Side-chain substitutions in a minibinder against a MafI family immunity protein

The target is a MafI family immunity protein from Mucilaginibacter.

Target sequence: MVFGYRKLNRALKELISKAKETALPQKDITSAEEFVEYGEPLLALEQLVEQLFEFSIPISAELYDAVEQCGILMDMPADKYFYLKELIK

Starting binder sequence: GLSPKERQVLRRIIGVAARGNLPAVRLYADQVKDDMSPEVREVLQRLASRTDPPSEEEIIELLEVEFQ

Co-folded model of the target and the binder:
Amino acid sequence: MVFGYRKLNRALKELISKAKETALPQKDITSAEEFVEYGEPLLALEQLVEQLFEFSIPISAELYDAVEQCGILMDMPADKYFYLKELIK
Amino acid sequence: GLSPKERQVLRRIIGVAARGNLPAVRLYADQVKDDMSPEVREVLQRLASRTDPPSEEEIIELLEVEFQ
Repeated sequence: MVFGYRKLNRALKELISKAKETALPQKDITSAEEFVEYGEPLLALEQLVEQLFEFSIPISAELYDAVEQCGILMDMPADKYFYLKELIK
Repeated sequence: GLSPKERQVLRRIIGVAARGNLPAVRLYADQVKDDMSPEVREVLQRLASRTDPPSEEEIIELLEVEFQ
């Protein structure tokens, strides 16, 4: 995927940077970074979203916007991440 | 039968394996294995120990297990 790969990679790094500021365990941050490094951006996003919800981690509206941007860039159905709105403080 | 979480995990790891991304297969398997039944853990370990991507026939067989 030549078109959009750099944009997606940047958006994921921004999301991970915001996620580092939450109470999400470092293990989940490290895993997401490694999935991006290994060229698995969808898995990185899915794991972050699931772990945020599983641990009920409070998030900012800005973090949610970053998740949404990544989801849109990957043409992910919104129902895979929109429930994170429940975690917005 | 497989739990909904186990089906999701298998679908994901089979997809990564089908793309030939063996390092990502190992990473994901290590991350999720402790939450899986012994049967699913064995499948994860088999995929994680491979040095080559699974064949198309192996992918089809794995997908049939996921949908039982």

No binding measurements are used here; every structure and outcome is a computed prediction.

The first trial makes the substitutions V16Y, A24Q and L27V in the binder. Val16 in helix 1 and Ala24 in helix 2 rest against target Glu40, while Leu27 lies on target Glu34, Phe35 and Tyr38. The variant is a far poorer predicted binder, and the starting design remains the parent sequence. No reliable bound arrangement emerges. Larger side chains may crowd target Glu40, or valine may cover less of the aromatic surface, but these effects cannot be separated.

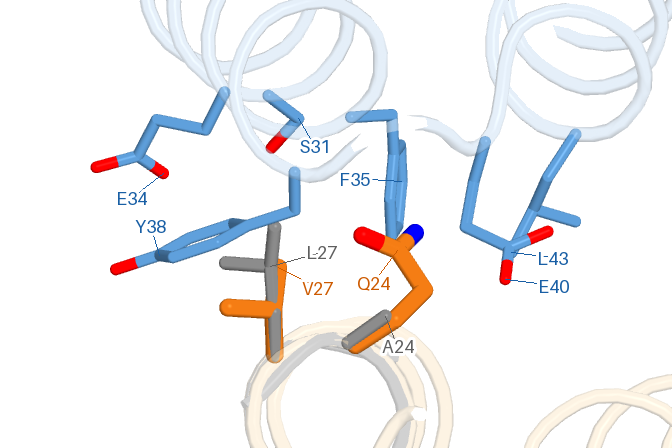
L27V and A24Q overlaid on the parent pose near target Phe35, Tyr38 and Glu40, with old side chains in gray, new ones in orange and target residues in blue. In every panel, a dashed line is a polar contact in that particular model; the text goes by what most predictions agree on, which may be fewer bonds.

The second trial, V16L, changes only the binder valine that touches target Glu40. Predicted binding is improved, and Leu16 enters the parent sequence. Leucine keeps the Glu40 contact and also reaches target Leu43, while binder Ala24 shifts its packing from target Glu40 to Tyr38. A modestly longer aliphatic side chain probably buries more nonpolar surface here.

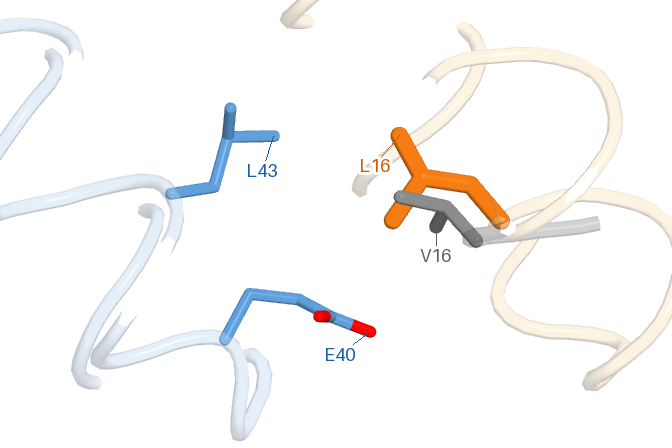
V16L beside target Glu40 and Leu43.

Y28N replaces a tyrosine in binder helix 2 that lies against target Phe35, Leu43 and Gln47. The substitution is expected to reduce affinity greatly and is not kept. The binder can no longer be placed with confidence. Asparagine is probably too small and polar to cover this largely hydrophobic patch.

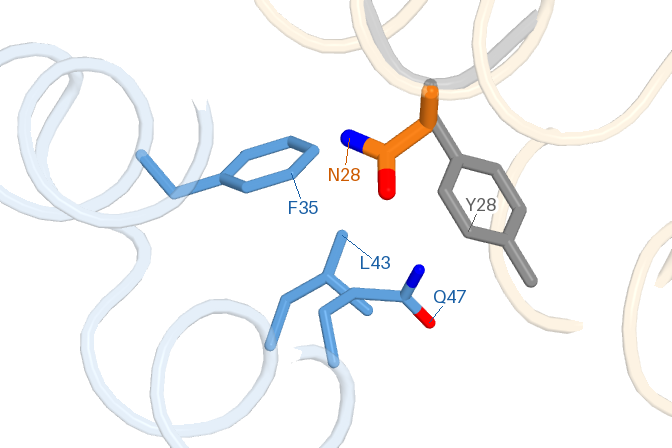
Y28N overlaid on the parent pose, with target Phe35, Leu43 and Gln47.

The next trial combines P23T, Y28F and Q31R along binder helix 2. Pro23 touches target Tyr38, Tyr28 covers the patch around target Phe35, and Gln31 packs against and hydrogen-bonds to target Gln47. Predicted binding is sharply reduced, and the parent sequence stands. The modelled complex is too uncertain to assign contacts. Losing the proline ring or the tyrosine hydroxyl could matter, but this trial isolates none of its substitutions.

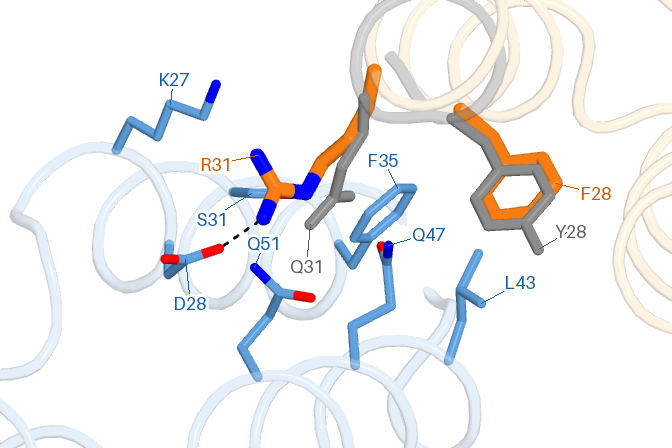
Q31R and Y28F among target Asp28, Ser31, Phe35, Leu43 and Gln47.

N21Q lengthens a side chain in the loop between binder helices 1 and 2, where Asn21 hydrogen-bonds to target Glu40 and to the backbone of target Tyr38. The result is a much poorer predicted binder and is set aside. It has no well-defined position on the target. Since the amide is preserved, an extra methylene may be enough to spoil the hydrogen-bond geometry.

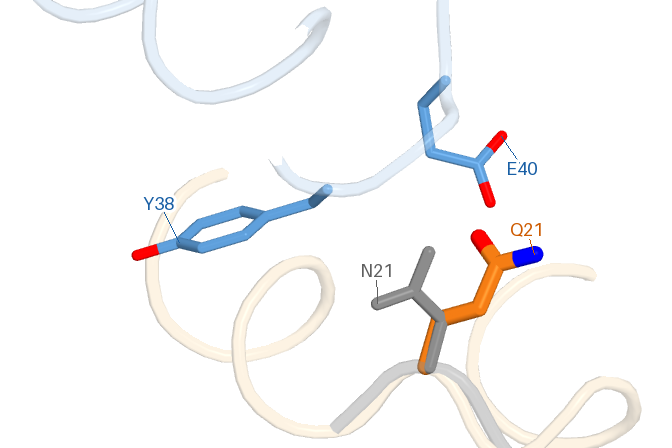
N21Q overlaid on the parent pose beside target Tyr38 and Glu40.

R12Y, L27Y and Y28I are tried together. Arg12, in binder helix 1, lies against target Leu43 and Glu46 and forms salt bridges with Glu46 and Glu50; binder Leu27 and Tyr28 cover target Phe35 and its neighbors. Predicted binding is greatly reduced, so the parent sequence is retained. No trustworthy complex is obtained. Removing a positive charge from an acidic surface and reshaping the hydrophobic contact are both plausible causes.

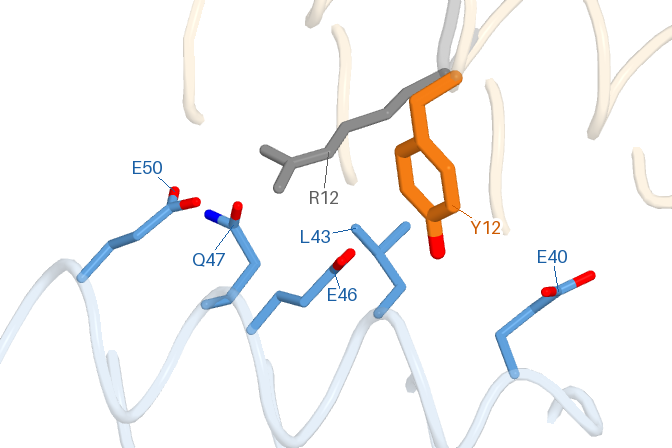
R12Y overlaid on the parent pose near target Leu43, Glu46 and Glu50.

L16K and N21V alter the binder leucine that touches target Glu40 and Leu43 and the asparagine that bonds to target Tyr38 and Glu40. The pair is expected to reduce affinity severely and is dropped. The binding mode becomes uncertain. Lysine could in principle pair with the glutamate, but it is a less natural partner for target Leu43, and valine has no hydrogen-bonding side chain.

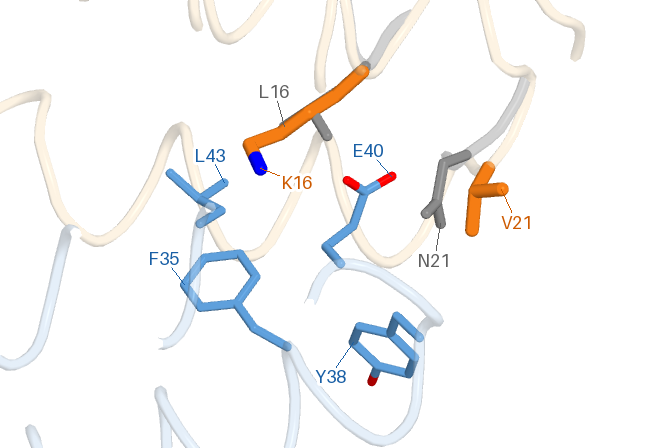
L16K and N21V overlaid on the parent pose, with target Tyr38, Glu40 and Leu43.

N21I changes only the loop asparagine, with its hydrogen bonds to target Tyr38 and Glu40. This is a far poorer predicted binder and is not carried forward. It too lacks a dependable bound structure. Together with N21Q, the result suggests that the site needs both the polarity and the short reach of asparagine.

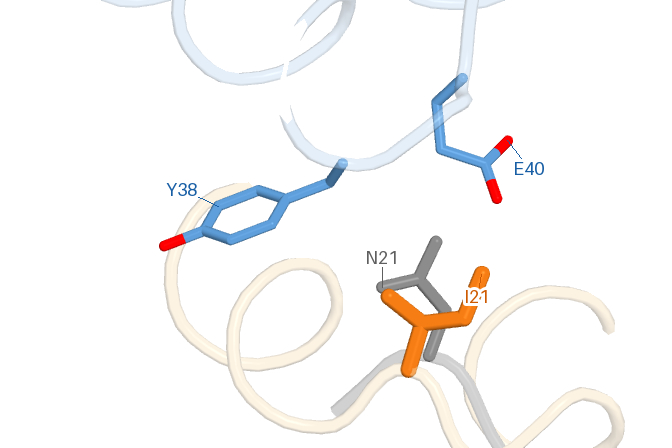
N21I next to target Tyr38 and Glu40.

A24M enlarges the alanine in binder helix 2 that sits against target Tyr38. Predicted binding is strongly reduced, and alanine stays. The new contacts cannot be established, but a likely reading is that the helix approaches the target too closely to admit a long side chain. That would also fit the earlier variant containing A24Q.

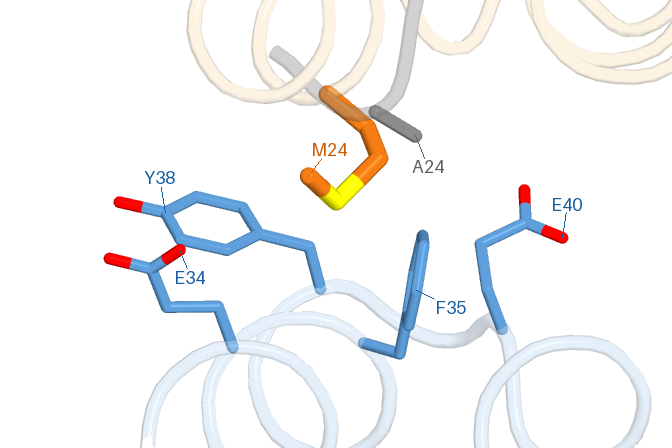
A24M with target Glu34, Phe35, Tyr38 and Glu40.

The following trial pairs Q31R with E64R. Binder Gln31 contacts target Gln47, whereas Glu64, in binder helix 4, has no persistent partner on the target. The variant is a better predicted binder and becomes the parent sequence. Arg31 lies along target Lys27, Asp28 and Ser31, making a salt bridge to Asp28 and a hydrogen bond to Ser31, although it also approaches the positive charge of Lys27. Binder Arg12 loses its packing against target Leu43, and Arg64 makes no lasting contact. The new salt bridge is an attractive explanation, but E64R may contribute by making the binder more positive toward an acidic site. Q31R alone now seems an unlikely cause of the earlier loss with P23T and Y28F.

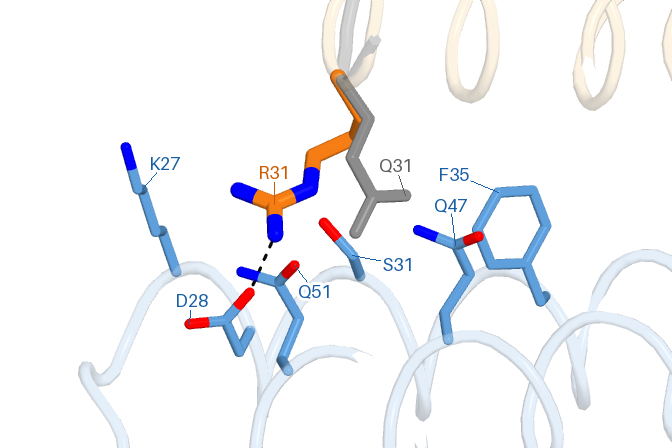
Q31R with target Lys27, Asp28, Ser31 and Gln47.

R19K, V25I and K33A come next. Arg19, in binder helix 1, forms a salt bridge with target Glu40, while Val25 and Lys33 in helix 2 have no regular contact with the target. The combination is expected to enhance affinity, and all three substitutions join the parent sequence. Lys19 preserves the salt bridge, and Ile25 and Ala33 stay off the interface. Elsewhere, binder Gln8 gains a hydrogen bond to target Glu50, as binder Arg12 gives up Glu50 and returns to target Leu43. The helices may settle a little differently, but no single substitution can be credited.

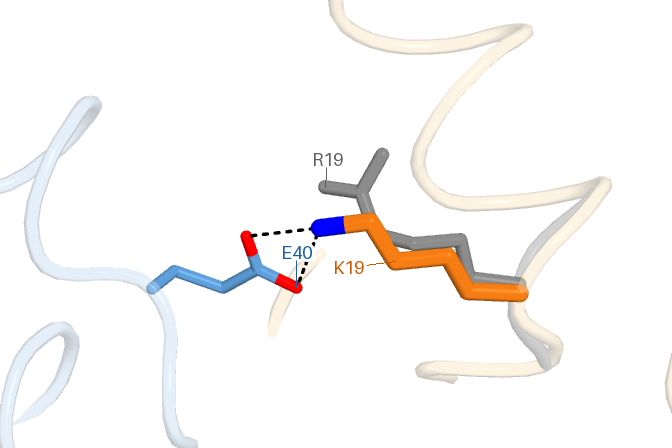
R19K beside target Glu40.

R31M replaces the binder arginine that lies along target Lys27, Asp28 and Ser31. Predicted binding is reduced, and Arg31 is retained. Methionine packs against target Ser31, Phe35 and Gln47 but cannot form the salt bridge to Asp28, which suggests that the charge pair is worth more than the new packing. Target Glu50 also trades its hydrogen bond with binder Gln8 for a salt bridge with binder Arg12.

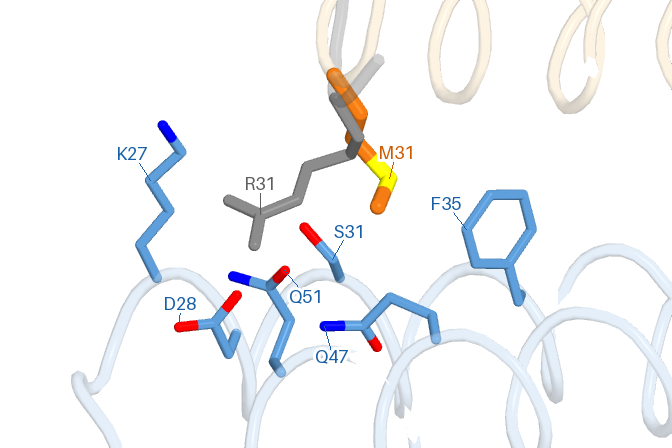
R31M among target Lys27, Asp28, Ser31, Phe35 and Gln47.

G15R, K19R and E39R each introduce an arginine into the binder. Gly15 in helix 1 and Glu39 in helix 3 make no sustained target contact, and Lys19 pairs with target Glu40. The variant is a poorer predicted binder, leaving the parent sequence in place. Yet Arg15 touches target Leu42 and pairs with Glu46, and Arg19 keeps target Glu40 while bonding to the Gly39 backbone. Binder Arg12 adds links to target Gln47 and Glu50, though binder Gln8 loses its hydrogen bond. These mostly favorable-looking changes do not explain the outcome.

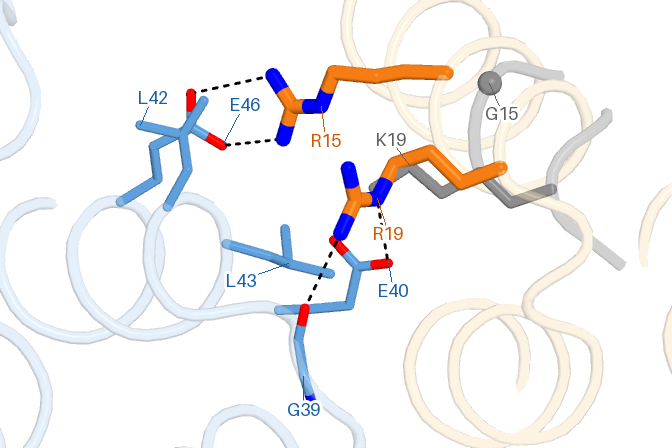
K19R and G15R with target Gly39, Glu40, Leu42 and Glu46.

Another trial combines Q8R, D30A and E56R. Gln8, in binder helix 1, hydrogen-bonds to target Glu50; binder Asp30 in helix 2 and Glu56 in helix 4 have no stable target partners. Predicted binding is reduced, and none of the substitutions is kept. Arg8 only grazes Glu50. Binder Lys5 moves its salt bridge from target Glu50 to Glu54, and binder Arg12 leaves target Leu43 and regains Glu50. This rearrangement may be the cost, although the other substitutions could also contribute.

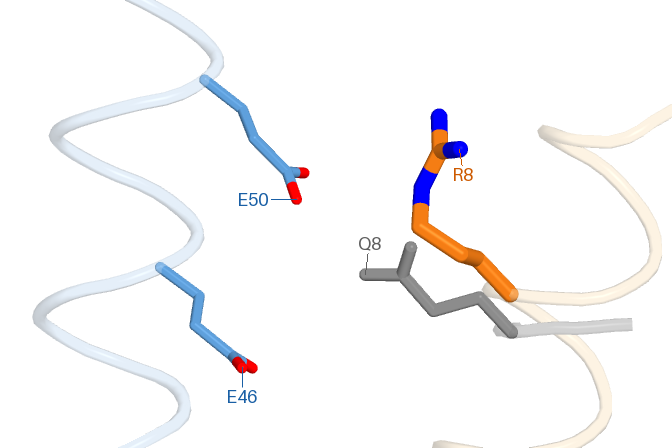
Q8R near target Glu46 and Glu50.

G15R is then tried alone, at the helix 1 glycine that has no regular target contact. It is expected to reduce affinity, and glycine remains. Here Arg15 finds no lasting partner, while target Glu50 again exchanges binder Gln8 for Arg12. The effect may therefore be indirect, through the neighboring polar contacts.

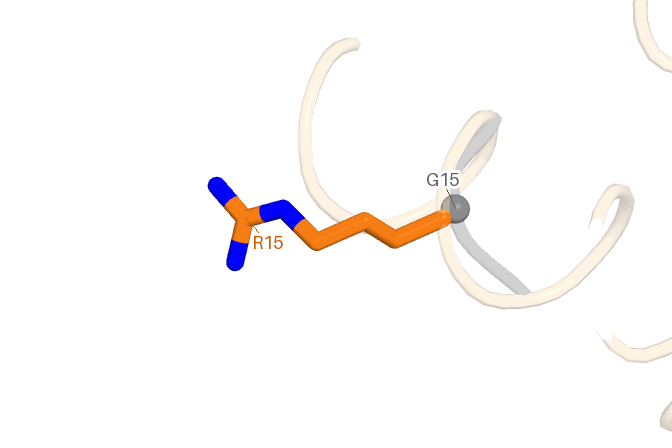
G15R on the binder, with no target residue close enough to be drawn.

Q8E together with G15R changes the same glycine and the binder glutamine that bonds to target Glu50. This variant is a much poorer predicted binder and is discarded. Arg15 reaches target Leu42 and Glu46, but Glu8 sits near the negative charge of Glu46 and no longer bonds to Glu50. Binder Lys5 also loses its salt bridge to Glu50, which binder Arg12 regains. Because the loss exceeds that from G15R alone, repulsion of Glu8 by the acidic surface is a likely added penalty.

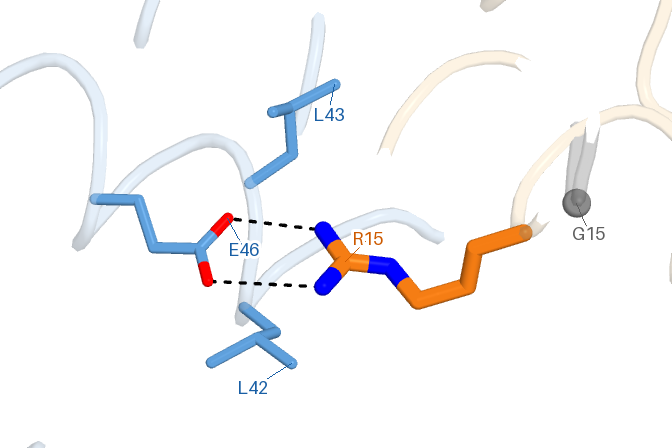
G15R with target Leu42, Leu43 and Glu46.

K19A and V32I replace the binder lysine paired with target Glu40 and a helix 2 valine that just brushes target Gln47. Predicted binding is greatly reduced, and the parent sequence is kept. Ala19 has no steady hold on the target, while Ile32 makes the same marginal contact as valine. The missing salt bridge is the more evident explanation, though K19A is not tested separately.

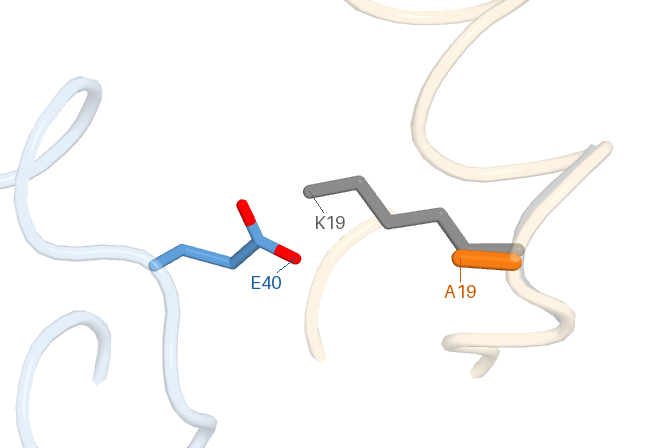
K19A beside target Glu40.

E6D shortens a glutamate in binder helix 1 that does not consistently touch the target. Predicted binding is essentially unchanged, and the substitution is not adopted. Asp6 likewise stays out of contact, although binder Asn21 gains packing against target Glu40. A change that conserves charge outside the interface probably has little to disturb.

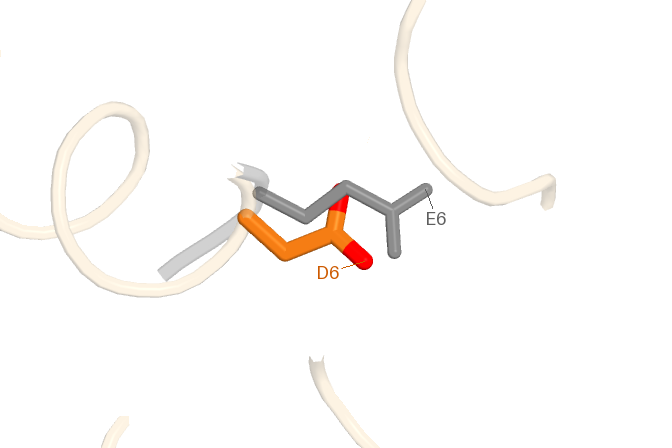
E6D on the binder, with no target residue near enough to be shown.

The best design overall carries V16L, R19K, V25I, Q31R, K33A and E64R. It is a far better predicted binder than the starting design, and its interface is modelled with confidence.

Final binder sequence: GLSPKERQVLRRIIGLAAKGNLPAIRLYADRVADDMSPEVREVLQRLASRTDPPSEEEIIELLRVEFQ

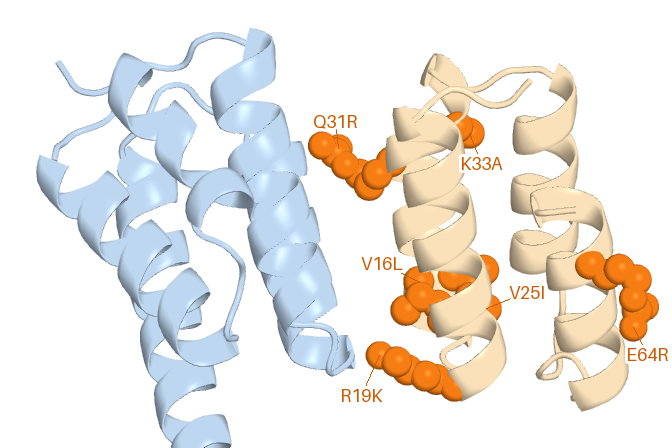
The whole final complex, with the target in pale blue, the binder in pale orange and the side chains that differ from the start as orange spheres.

The predictions favor a binder that covers the target's Phe35, Tyr38 and Leu43 with closely fitted side chains. On the binder, this means leucine rather than valine at position 16, a small alanine at 24 and a large aromatic residue, tyrosine, at 28. Pro23 and Leu27 complete the surface, although they are varied only alongside other substitutions. In the loop, the short amide of binder Asn21 is strongly preferred for its hydrogen bonds to target Glu40 and the Tyr38 backbone.

Around this center, the predictions favor basic and polar binder residues matched to particular target carboxylates: Lys19 to Glu40, Arg12 to Glu46, Lys5 and Gln8 to Glu50, and Arg31 to Asp28. They disfavor a long side chain at binder position 24, a longer or nonpolar one at 21, a small polar one at 28, arginine at 15 and loss of the charge at 31. Combined substitutions also argue against an acid at 8 and against removing the charge at 19. Extra positive charge and additional contacts do not by themselves improve predicted binding; they appear to help only where they suit the interactions already in place.